Designing a nanobody against a Chryseobacterium DUF5640 protein

The nanobody covers a surface of this DUF5640 domain-containing protein made mostly of strands and their connecting loops, with a short helical stretch. All structures here are modeled, and every effect on binding is a prediction drawn from them.

Target: MKKLIFTLSLVVLPLFSCSSSDNDEQTTNPTTVNNKINPPAWIIGKWTSYLGDTAYQSYTFSNGDIVMSMGGYSQSYKYIADNGGYSQTSSDTEFTFILANGGVSQIFKFKKVTATKLNFDNGNSITEFIKE

Starting nanobody: QVQLVESGGGLVQAGGSLRLSCAASRSNISFLHMGWYRQAPGKQRELVADIFIDGKALYADSVKGRFTIARDNAKNTAYLQMNSLKPEDTAVYYCNAMDLERLYLTLWGQGTQVTVSS

A model of the two together, with the target as the first chain:
């Protein structure tokens, strides 16, 4: 009788703690959360403005990133968003985001004109962008 | 903060020439994308010419062959040479800069008036 201590403390923590150690999740876990940049479906893709027949500036919208391209130069906004410098609002016809860095901010306003045309309003000018 | 100062505007006869200058202070223009925009009365501000960090230049079709943008990094200044001016070139001309490496805001000068008389 003294040798058969049934651990009804089987509730008994040991199995529970071992099972919850969750080794399986470690192999598939995502490394980064970048959901701050979440453009609406209608703006996903690459959009280009033109100066005459020449491509001038592009914005590429994807889930988790916005990339601006100009003159062979490209800049991702993911880093500034990961550091708290991004906010957005969206609707079926408008997408606005704000970049803030070093005490300075800028508003980017995109308005849907058609399925393949946007108007970009930077506060000083309005520029047409065409979906590629 | 970076400041942009335009100069060289004025009144000129049709067919004449002007050279606009944009001097930058508190920054080195060799790190800036620079350009010229213009705004005629009642119109949106429109891109006229851009010069990239590598010196490649782009022009609006309406000015191509007549206007030349250049940068002089030693003088920390960008230029717009305007030849064969037409009355429709009458506008306020604005210098513009963007620091593509630091995601700084687009910066504007105060503008310089160009008036082309017929």
């Amino acid at each position: 009788m003294k040798k058969l201590i049934f651990t009804l403390s089987l509730v008994v923590l040991p199995l529970f703690s071992c099972s919850s150690s969750d080794n399986d999740e470690q192999t598939t876990n995502p490394t980064t959360v970048n959901n701050k940049i979440n453009p609406p479906a209608w703006i996903i893709g690459k959009w280009t403005s033109y100066l005459g027949d020449t491509a001038y500036q592009s914005y590429t919208f994807s889930n988790g990133d916005i990339v601006m391209s100009m003159g062979g130069y490209s800049q991702s906004y993911k880093y500034i968003a990961d550091n708290g410098g991004y906010s957005q609002t969206s609707s079926d016809t408008e997408f606005t985001f704000i970049l803030a860095n070093g005490g300075v901010s800028q508003i980017f306003k995109f308005k849907k004109v058609t399925a393949t045309k946007l108007n970009f309003d930077n506060g000083n000018s309005i520029t047409e962008f065409i979906k590629e | 903060q970076v400041q942009l100062v335009e100069s060289g505007g004025g009144l000129v006869q049709a067919g004449g020439s002007l050279r606009l200058s944009c001097a930058a202070s508190r920054s080195n223009i060799s790190f800036l994308h620079m350009g010229w925009y213009r705004q005629a009365p009642g119109k949106q501000r429109e891109l006229v010419a851009d010069i990239f960090i590598d010196g490649k230049a782009l022009y609006a079709d309406s000015v191509k062959g007549r206007f030349t943008i250049a940068r002089d990094n030693a003088k920390n200044t960008a230029y717009l040479q305007m030849n064969s001016l037409k009355p429709e070139d009458t506008a306020v001309y604005y210098c513009n800069a963007m620091d593509l490496e630091r995601l700084y805001l687009t910066l504007w000068g105060q503008g310089t008036q160009v008036t082309v008389s017929s």

Numbering is sequential along each chain, rather than following an antibody scheme. Each mutant is built from and compared with the incumbent, the best design so far.

What happens with the CDR3 mutations L100F, E101S, L103E and L105R? Leu100 packs on target Tyr73, Leu103 on target Gln75, Tyr77 and Ile80, and Leu105 on target Val104, while Glu101 has no stable partner.

Result: Predicted binding is reduced, and no reliable pose emerges. Putting charges where leucines meet nonpolar surface may be costly, but no single mutation can be blamed.

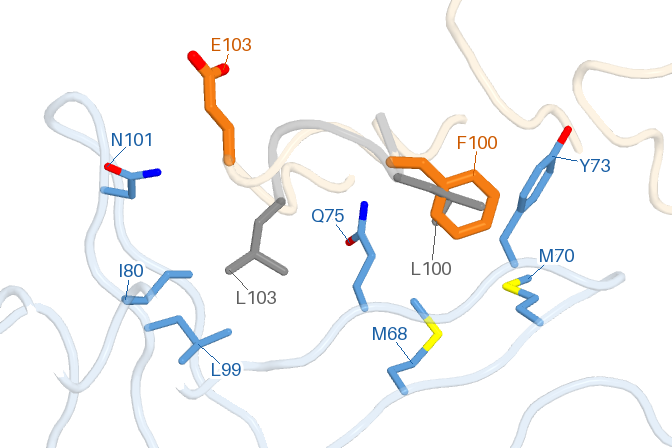
L103E and L100F near target Tyr73, Gln75 and Ile80, with old side chains gray, new ones orange and target residues blue. Each close-up shows one of several predicted models, with close polar atoms joined by dashes; the text goes by what most predictions agree on, which may be fewer bonds.

How does F52L fare? In CDR2, Phe52 rests against target Met70 and Gly71.

Result: Predicted binding is greatly improved, and this mutant becomes the incumbent. Leu52 keeps only Met70, and Leu103 leaves target Ile80, but the pose shifts so that binder Leu32 reaches Met70 and Tyr73, and Ile53 also reaches Tyr73. The gain probably comes from this reseating more than from leucine's own contacts.

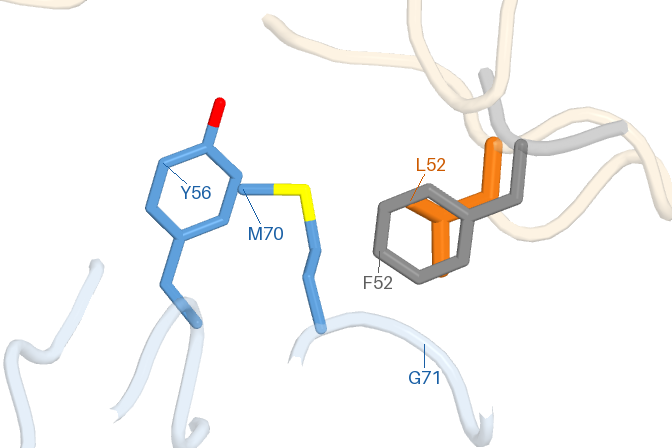
F52L beside target Tyr56, Met70 and Gly71.

What follows from N28I, D50P, Y59K and L105I? Asn28 in CDR1 has no lasting contact. In CDR2, Asp50 packs on and hydrogen-bonds to target Tyr56, and Tyr59 grazes target Leu51. Leu105 sits on target Val104.

Result: The mutant underperforms in silico. Pro50 packs on Leu51 and Tyr56, whose hydrogen bond passes to binder His33, and the other mutated positions keep their contact patterns. Binder Leu103 loses target Tyr73, Ser74 and Tyr77, so the cost may be partly indirect.

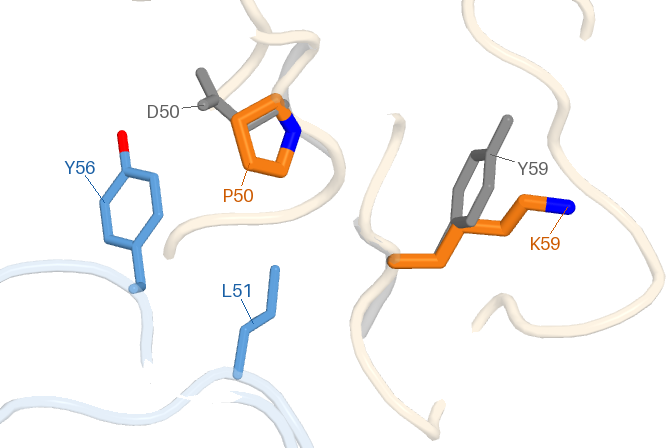
D50P and Y59K with target Leu51 and Tyr56.

What does Y104T do? Tyr104 in CDR3 packs on target Tyr77, Ile80 and Leu99 and hydrogen-bonds to target Asn101.

Result: The mutation is predicted to be deleterious. Thr104 reaches only Leu99, and neighboring binder Leu103 loses target Tyr73 and its backbone hydrogen bonds to Gln75 and Tyr77. The large ring seems both to cover a hydrophobic patch and to steady the loop.

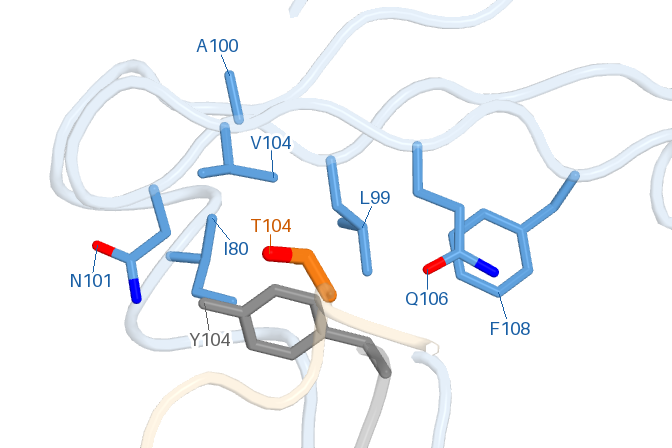
Y104T with target Ile80, Leu99, Asn101 and Phe108.

How do D50F, L58F, E101M and L103F combine? Asp50 bonds to target Tyr56, Leu58 in CDR2 lies on target Leu51 and Thr54, and Glu101 brushes target Gln75. Leu103 packs on target Met68, Tyr73, Ser74 and Gln75, with backbone bonds to Gln75 and Tyr77.

Result: Predicted binding is essentially unchanged, and the incumbent stays. In a shifted pose, Phe50 packs on Tyr56 and Met70, Phe58 adds Tyr56, Phe103 meets Gln75, Ile80 and Asn101, and Met101 is free. New packing plausibly offsets the lost hydrogen bonds and the departure of binder Leu32 and His33 from Met70.

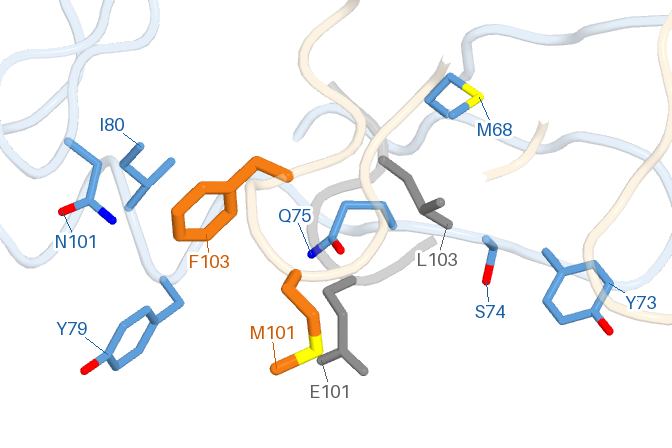
L103F and E101M with target Tyr73, Gln75, Ile80 and Asn101.

What comes of L32F, L52H, L105V and L107N? Leu32 in CDR1 covers target Met70 and Tyr73, Leu52 shares Met70, and Leu105 meets target Val104. Leu107 in CDR3 has no regular partner.

Result: Predicted binding is sharply reduced, with no dependable pose. Added bulk and polarity around Met70 could disrupt packing, though the causes cannot be separated.

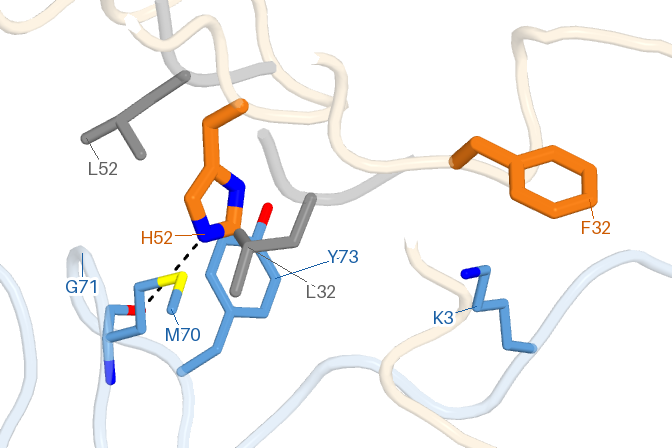
L52H and L32F near target Met70, Gly71 and Tyr73.

What about L52S, E101Y, R102G and L105Y? Leu52 and Leu105 rest on target Met70 and Val104, respectively. Glu101 skims target Gln75, and Arg102 in CDR3 skims target Gln75, Asn101 and Val104.

Result: This mutant underperforms badly in silico, and its placement is uncertain. Serine offers Met70 little nonpolar surface and glycine may loosen CDR3, but neither is tested alone.

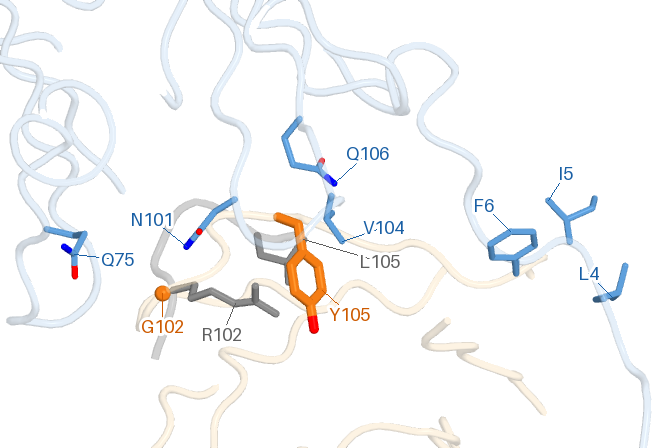
L105Y and R102G with target Gln75, Asn101 and Val104.

What is the effect of L107I? Leu107 makes no steady contact with the target.

Result: The swap is predicted to be strongly deleterious. Ile107 has no partner either, but the pose moves. Binder Leu32 leaves target Met70 and Tyr73 and framework Tyr37 leaves target Ser125, while CDR3 gains contacts with target Met68, Met70 and Asn101. Isoleucine branches closer to the backbone and may reshape the loop's base; its own contacts offer no explanation.

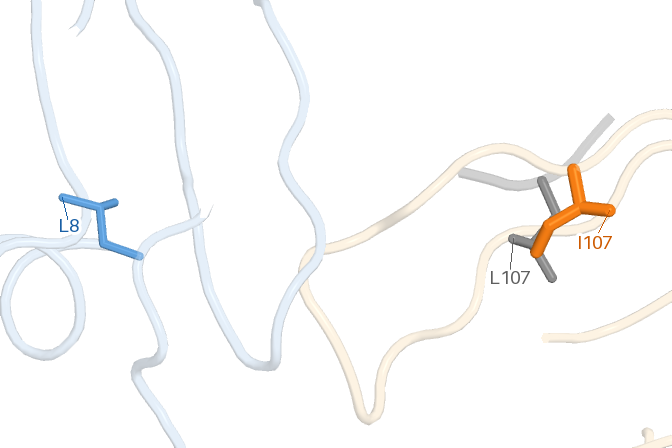
L107I with target Leu8.

How do S30R, L52F, D99L and L103F perform? Ser30 in CDR1 and Asp99 in CDR3 lack stable partners, and Leu52 touches target Met70. Leu103 spans target Met68, Tyr73, Ser74 and Gln75, with backbone bonds to Gln75 and Tyr77.

Result: The mutant outperforms in silico and becomes the incumbent. Phe52 packs on target Tyr56, Met70 and Gly71. Phe103 keeps leucine's packing partners and the Gln75 bond, while binder Arg30 and Leu99 stay free. Binder Met98 gains Met70 and Arg45 gains target Ser125, though Tyr104 loses its bond to target Asn101. Broader packing may explain the gain, but no mutation is isolated. Phenylalanine's return suggests that the preference at position 52 depends on context.

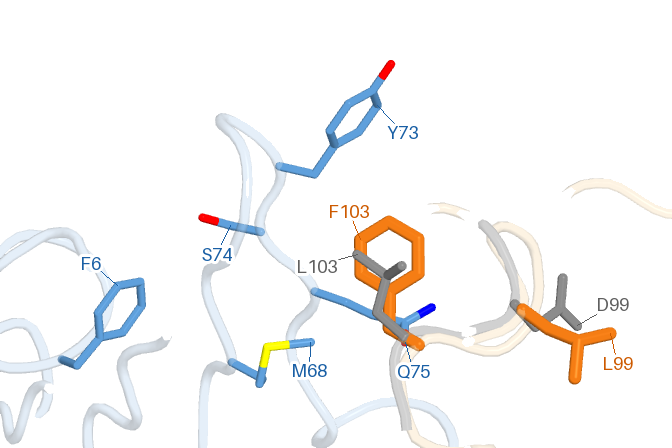
L103F and D99L with target Met68, Tyr73, Ser74 and Gln75.

What happens with L99D, F103P, Y104N and T106N, all in CDR3? Binder Leu99 is free, and Phe103 covers target Met68, Tyr73, Ser74 and Gln75. Tyr104 packs on target Tyr77, Ile80, Leu99 and Phe108, and the Thr106 backbone bonds to target Gln106.

Result: Predicted binding is greatly reduced. The pose shifts, with Pro103 moving onto target Tyr77, Ile80 and Leu99, and Asn106 losing the backbone bond. Asn104 bonds to the target backbone at Asn101 and Val104, but such bonds apparently cannot make up for the combined losses, including both aromatic rings.

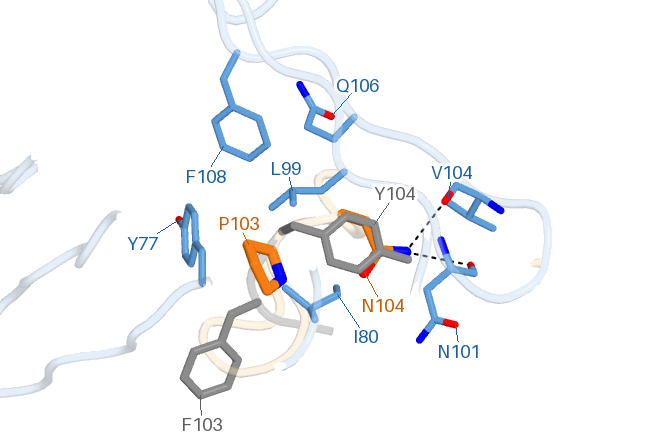
Y104N and F103P with target Tyr77, Ile80 and Leu99, the old binder overlaid on the new pose.

How do I53N, R102V, Y104N and T106G fare? Ile53 in CDR2 leans on target Tyr73, and Arg102 grazes the target around Asn101. Tyr104 covers the target's Tyr77 patch, and Thr106 bonds to target Gln106.

Result: Together they are predicted to be highly deleterious. In a displaced pose, Asn53 loses its partner, Val102 meets target Phe6, Gly106 hardly reaches Gln106, and Asn104 hydrogen-bonds to target Tyr59, Tyr77 and Gln106. Framework contacts with target Asn124 and Ser125 weaken. Again, new polar bonds seem a poor exchange for the original packing.

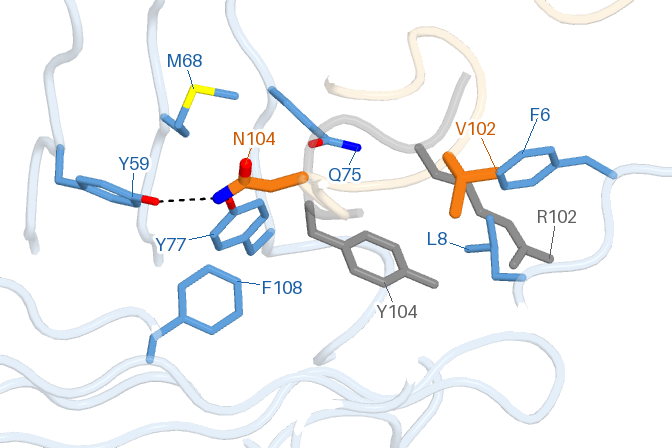
Y104N and R102V with target Phe6, Tyr59, Tyr77 and Phe108, the old binder overlaid on the new pose.

What follows from R30S, R102N, F103L and T106D? Arg30 is free and Arg102 only brushes the target. Phe103 spans target Met68, Tyr73, Ser74 and Gln75, and Thr106 bonds to target Gln106.

Result: The set is predicted to be neutral, so the incumbent remains. Leu103 packs less widely but regains the backbone bond to target Tyr77, and Asp106 bonds to target Asn122 instead. These trades may balance, and neither arginine appears essential.

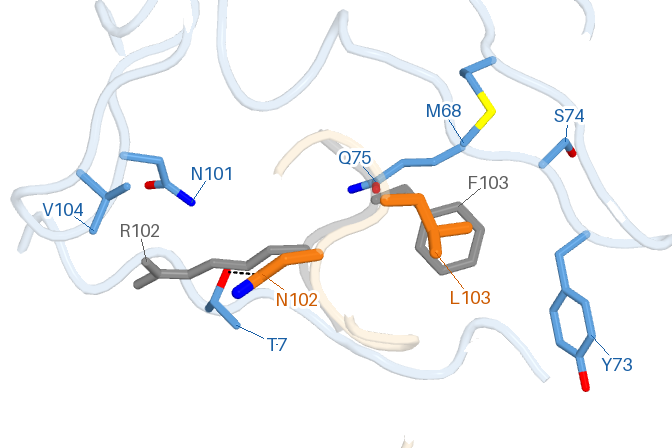
F103L and R102N with target Met68, Tyr73, Ser74 and Gln75.

What do H33R, F52R, R102V and Y104G do? His33 in CDR1 touches target Met70, and Phe52 covers target Tyr56, Met70 and Gly71. Arg102 makes glancing contacts, while Tyr104 lies on the target's Tyr77 patch.

Result: Predicted binding is severely reduced, and no trustworthy pose is found. Charges near Met70 and removal of the Tyr104 ring could each contribute.

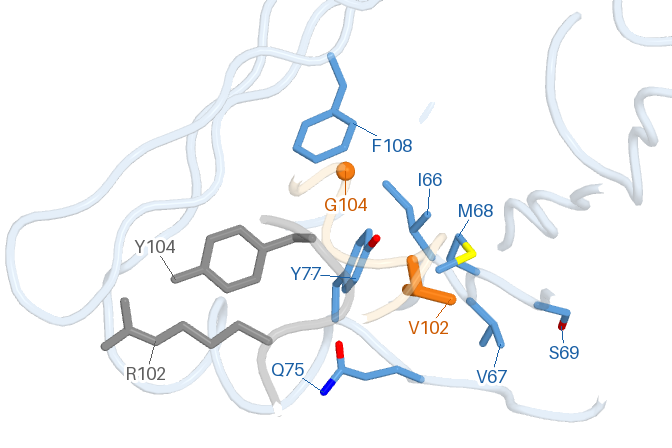
Y104G and R102V near target Gln75, Tyr77 and Phe108, the mutant overlaid on the earlier pose.

How does L105T perform? Leu105 packs against target Val104.

Result: It underperforms in silico. Thr105 only grazes target Val104 and Gln106, and binder Tyr104 loses target Phe108. Threonine is probably too short and polar to cover the valine.

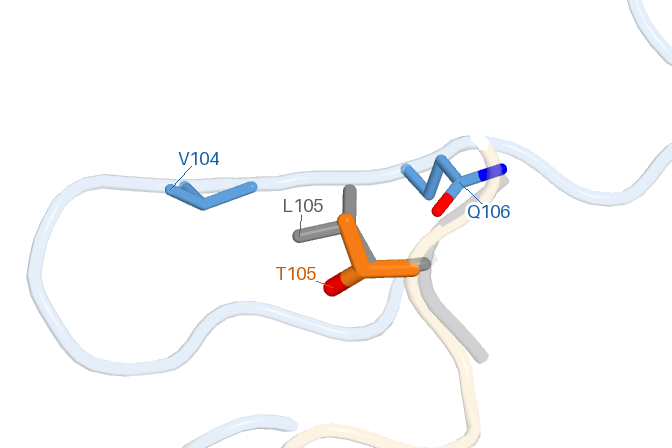
L105T with target Val104 and Gln106.

What is the effect of D50A? Asp50 both packs on and hydrogen-bonds to target Tyr56.

Result: Predicted binding is reduced. Ala50 still touches Tyr56 but cannot form the bond. As the pose shifts, binder Leu58 gains target Leu51 and Arg45 slips off target Ser125. Alanine likely gives up the bond without the compensating surface that phenylalanine offered.

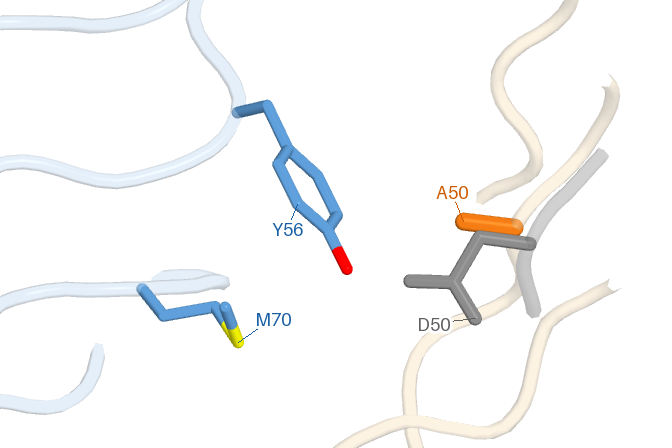
D50A with target Tyr56 and Met70.

The best design overall differs from the start by S30R, D99L and L103F, with Phe52 restored. Its predicted binding is greatly improved over the start, and its modeled interface is confident.

Final nanobody: QVQLVESGGGLVQAGGSLRLSCAASRSNIRFLHMGWYRQAPGKQRELVADIFIDGKALYADSVKGRFTIARDNAKNTAYLQMNSLKPEDTAVYYCNAMLLERFYLTLWGQGTQVTVSS

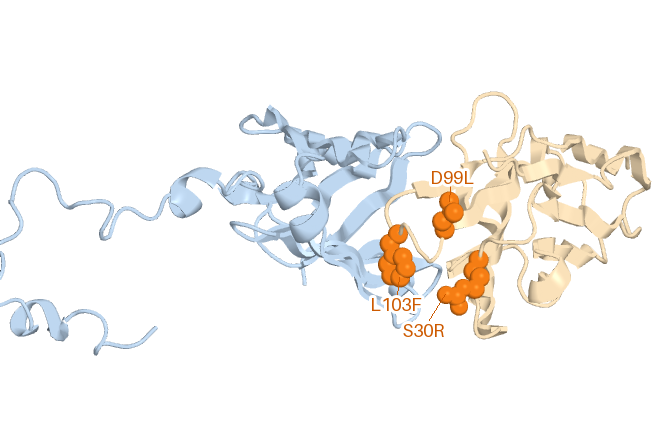
The final complex, with the target pale blue, the binder pale orange and side chains differing from the start as orange spheres.

The predictions favor broad, mostly nonpolar coverage of this target. In CDR3, that means a large aromatic at 104 for target Tyr77, Ile80, Leu99 and Phe108, leucine at 105 for target Val104, and phenylalanine or leucine at 103 along the Gln75 strand. Target Met70 and Tyr73 suit hydrophobic partners at binder positions 32, 52, 53, 98 and 100, while target Tyr56 favors Asp50 over alanine. Framework Tyr37, Arg45 and Trp108 complete the interface at target Asn124 and Ser125.

The predictions argue against small polar residues at 104 or 105 and against isoleucine at 107, although that position has no steady target contact. Polar or charged residues at 52 also look unfavorable, though that evidence comes only from combined mutations.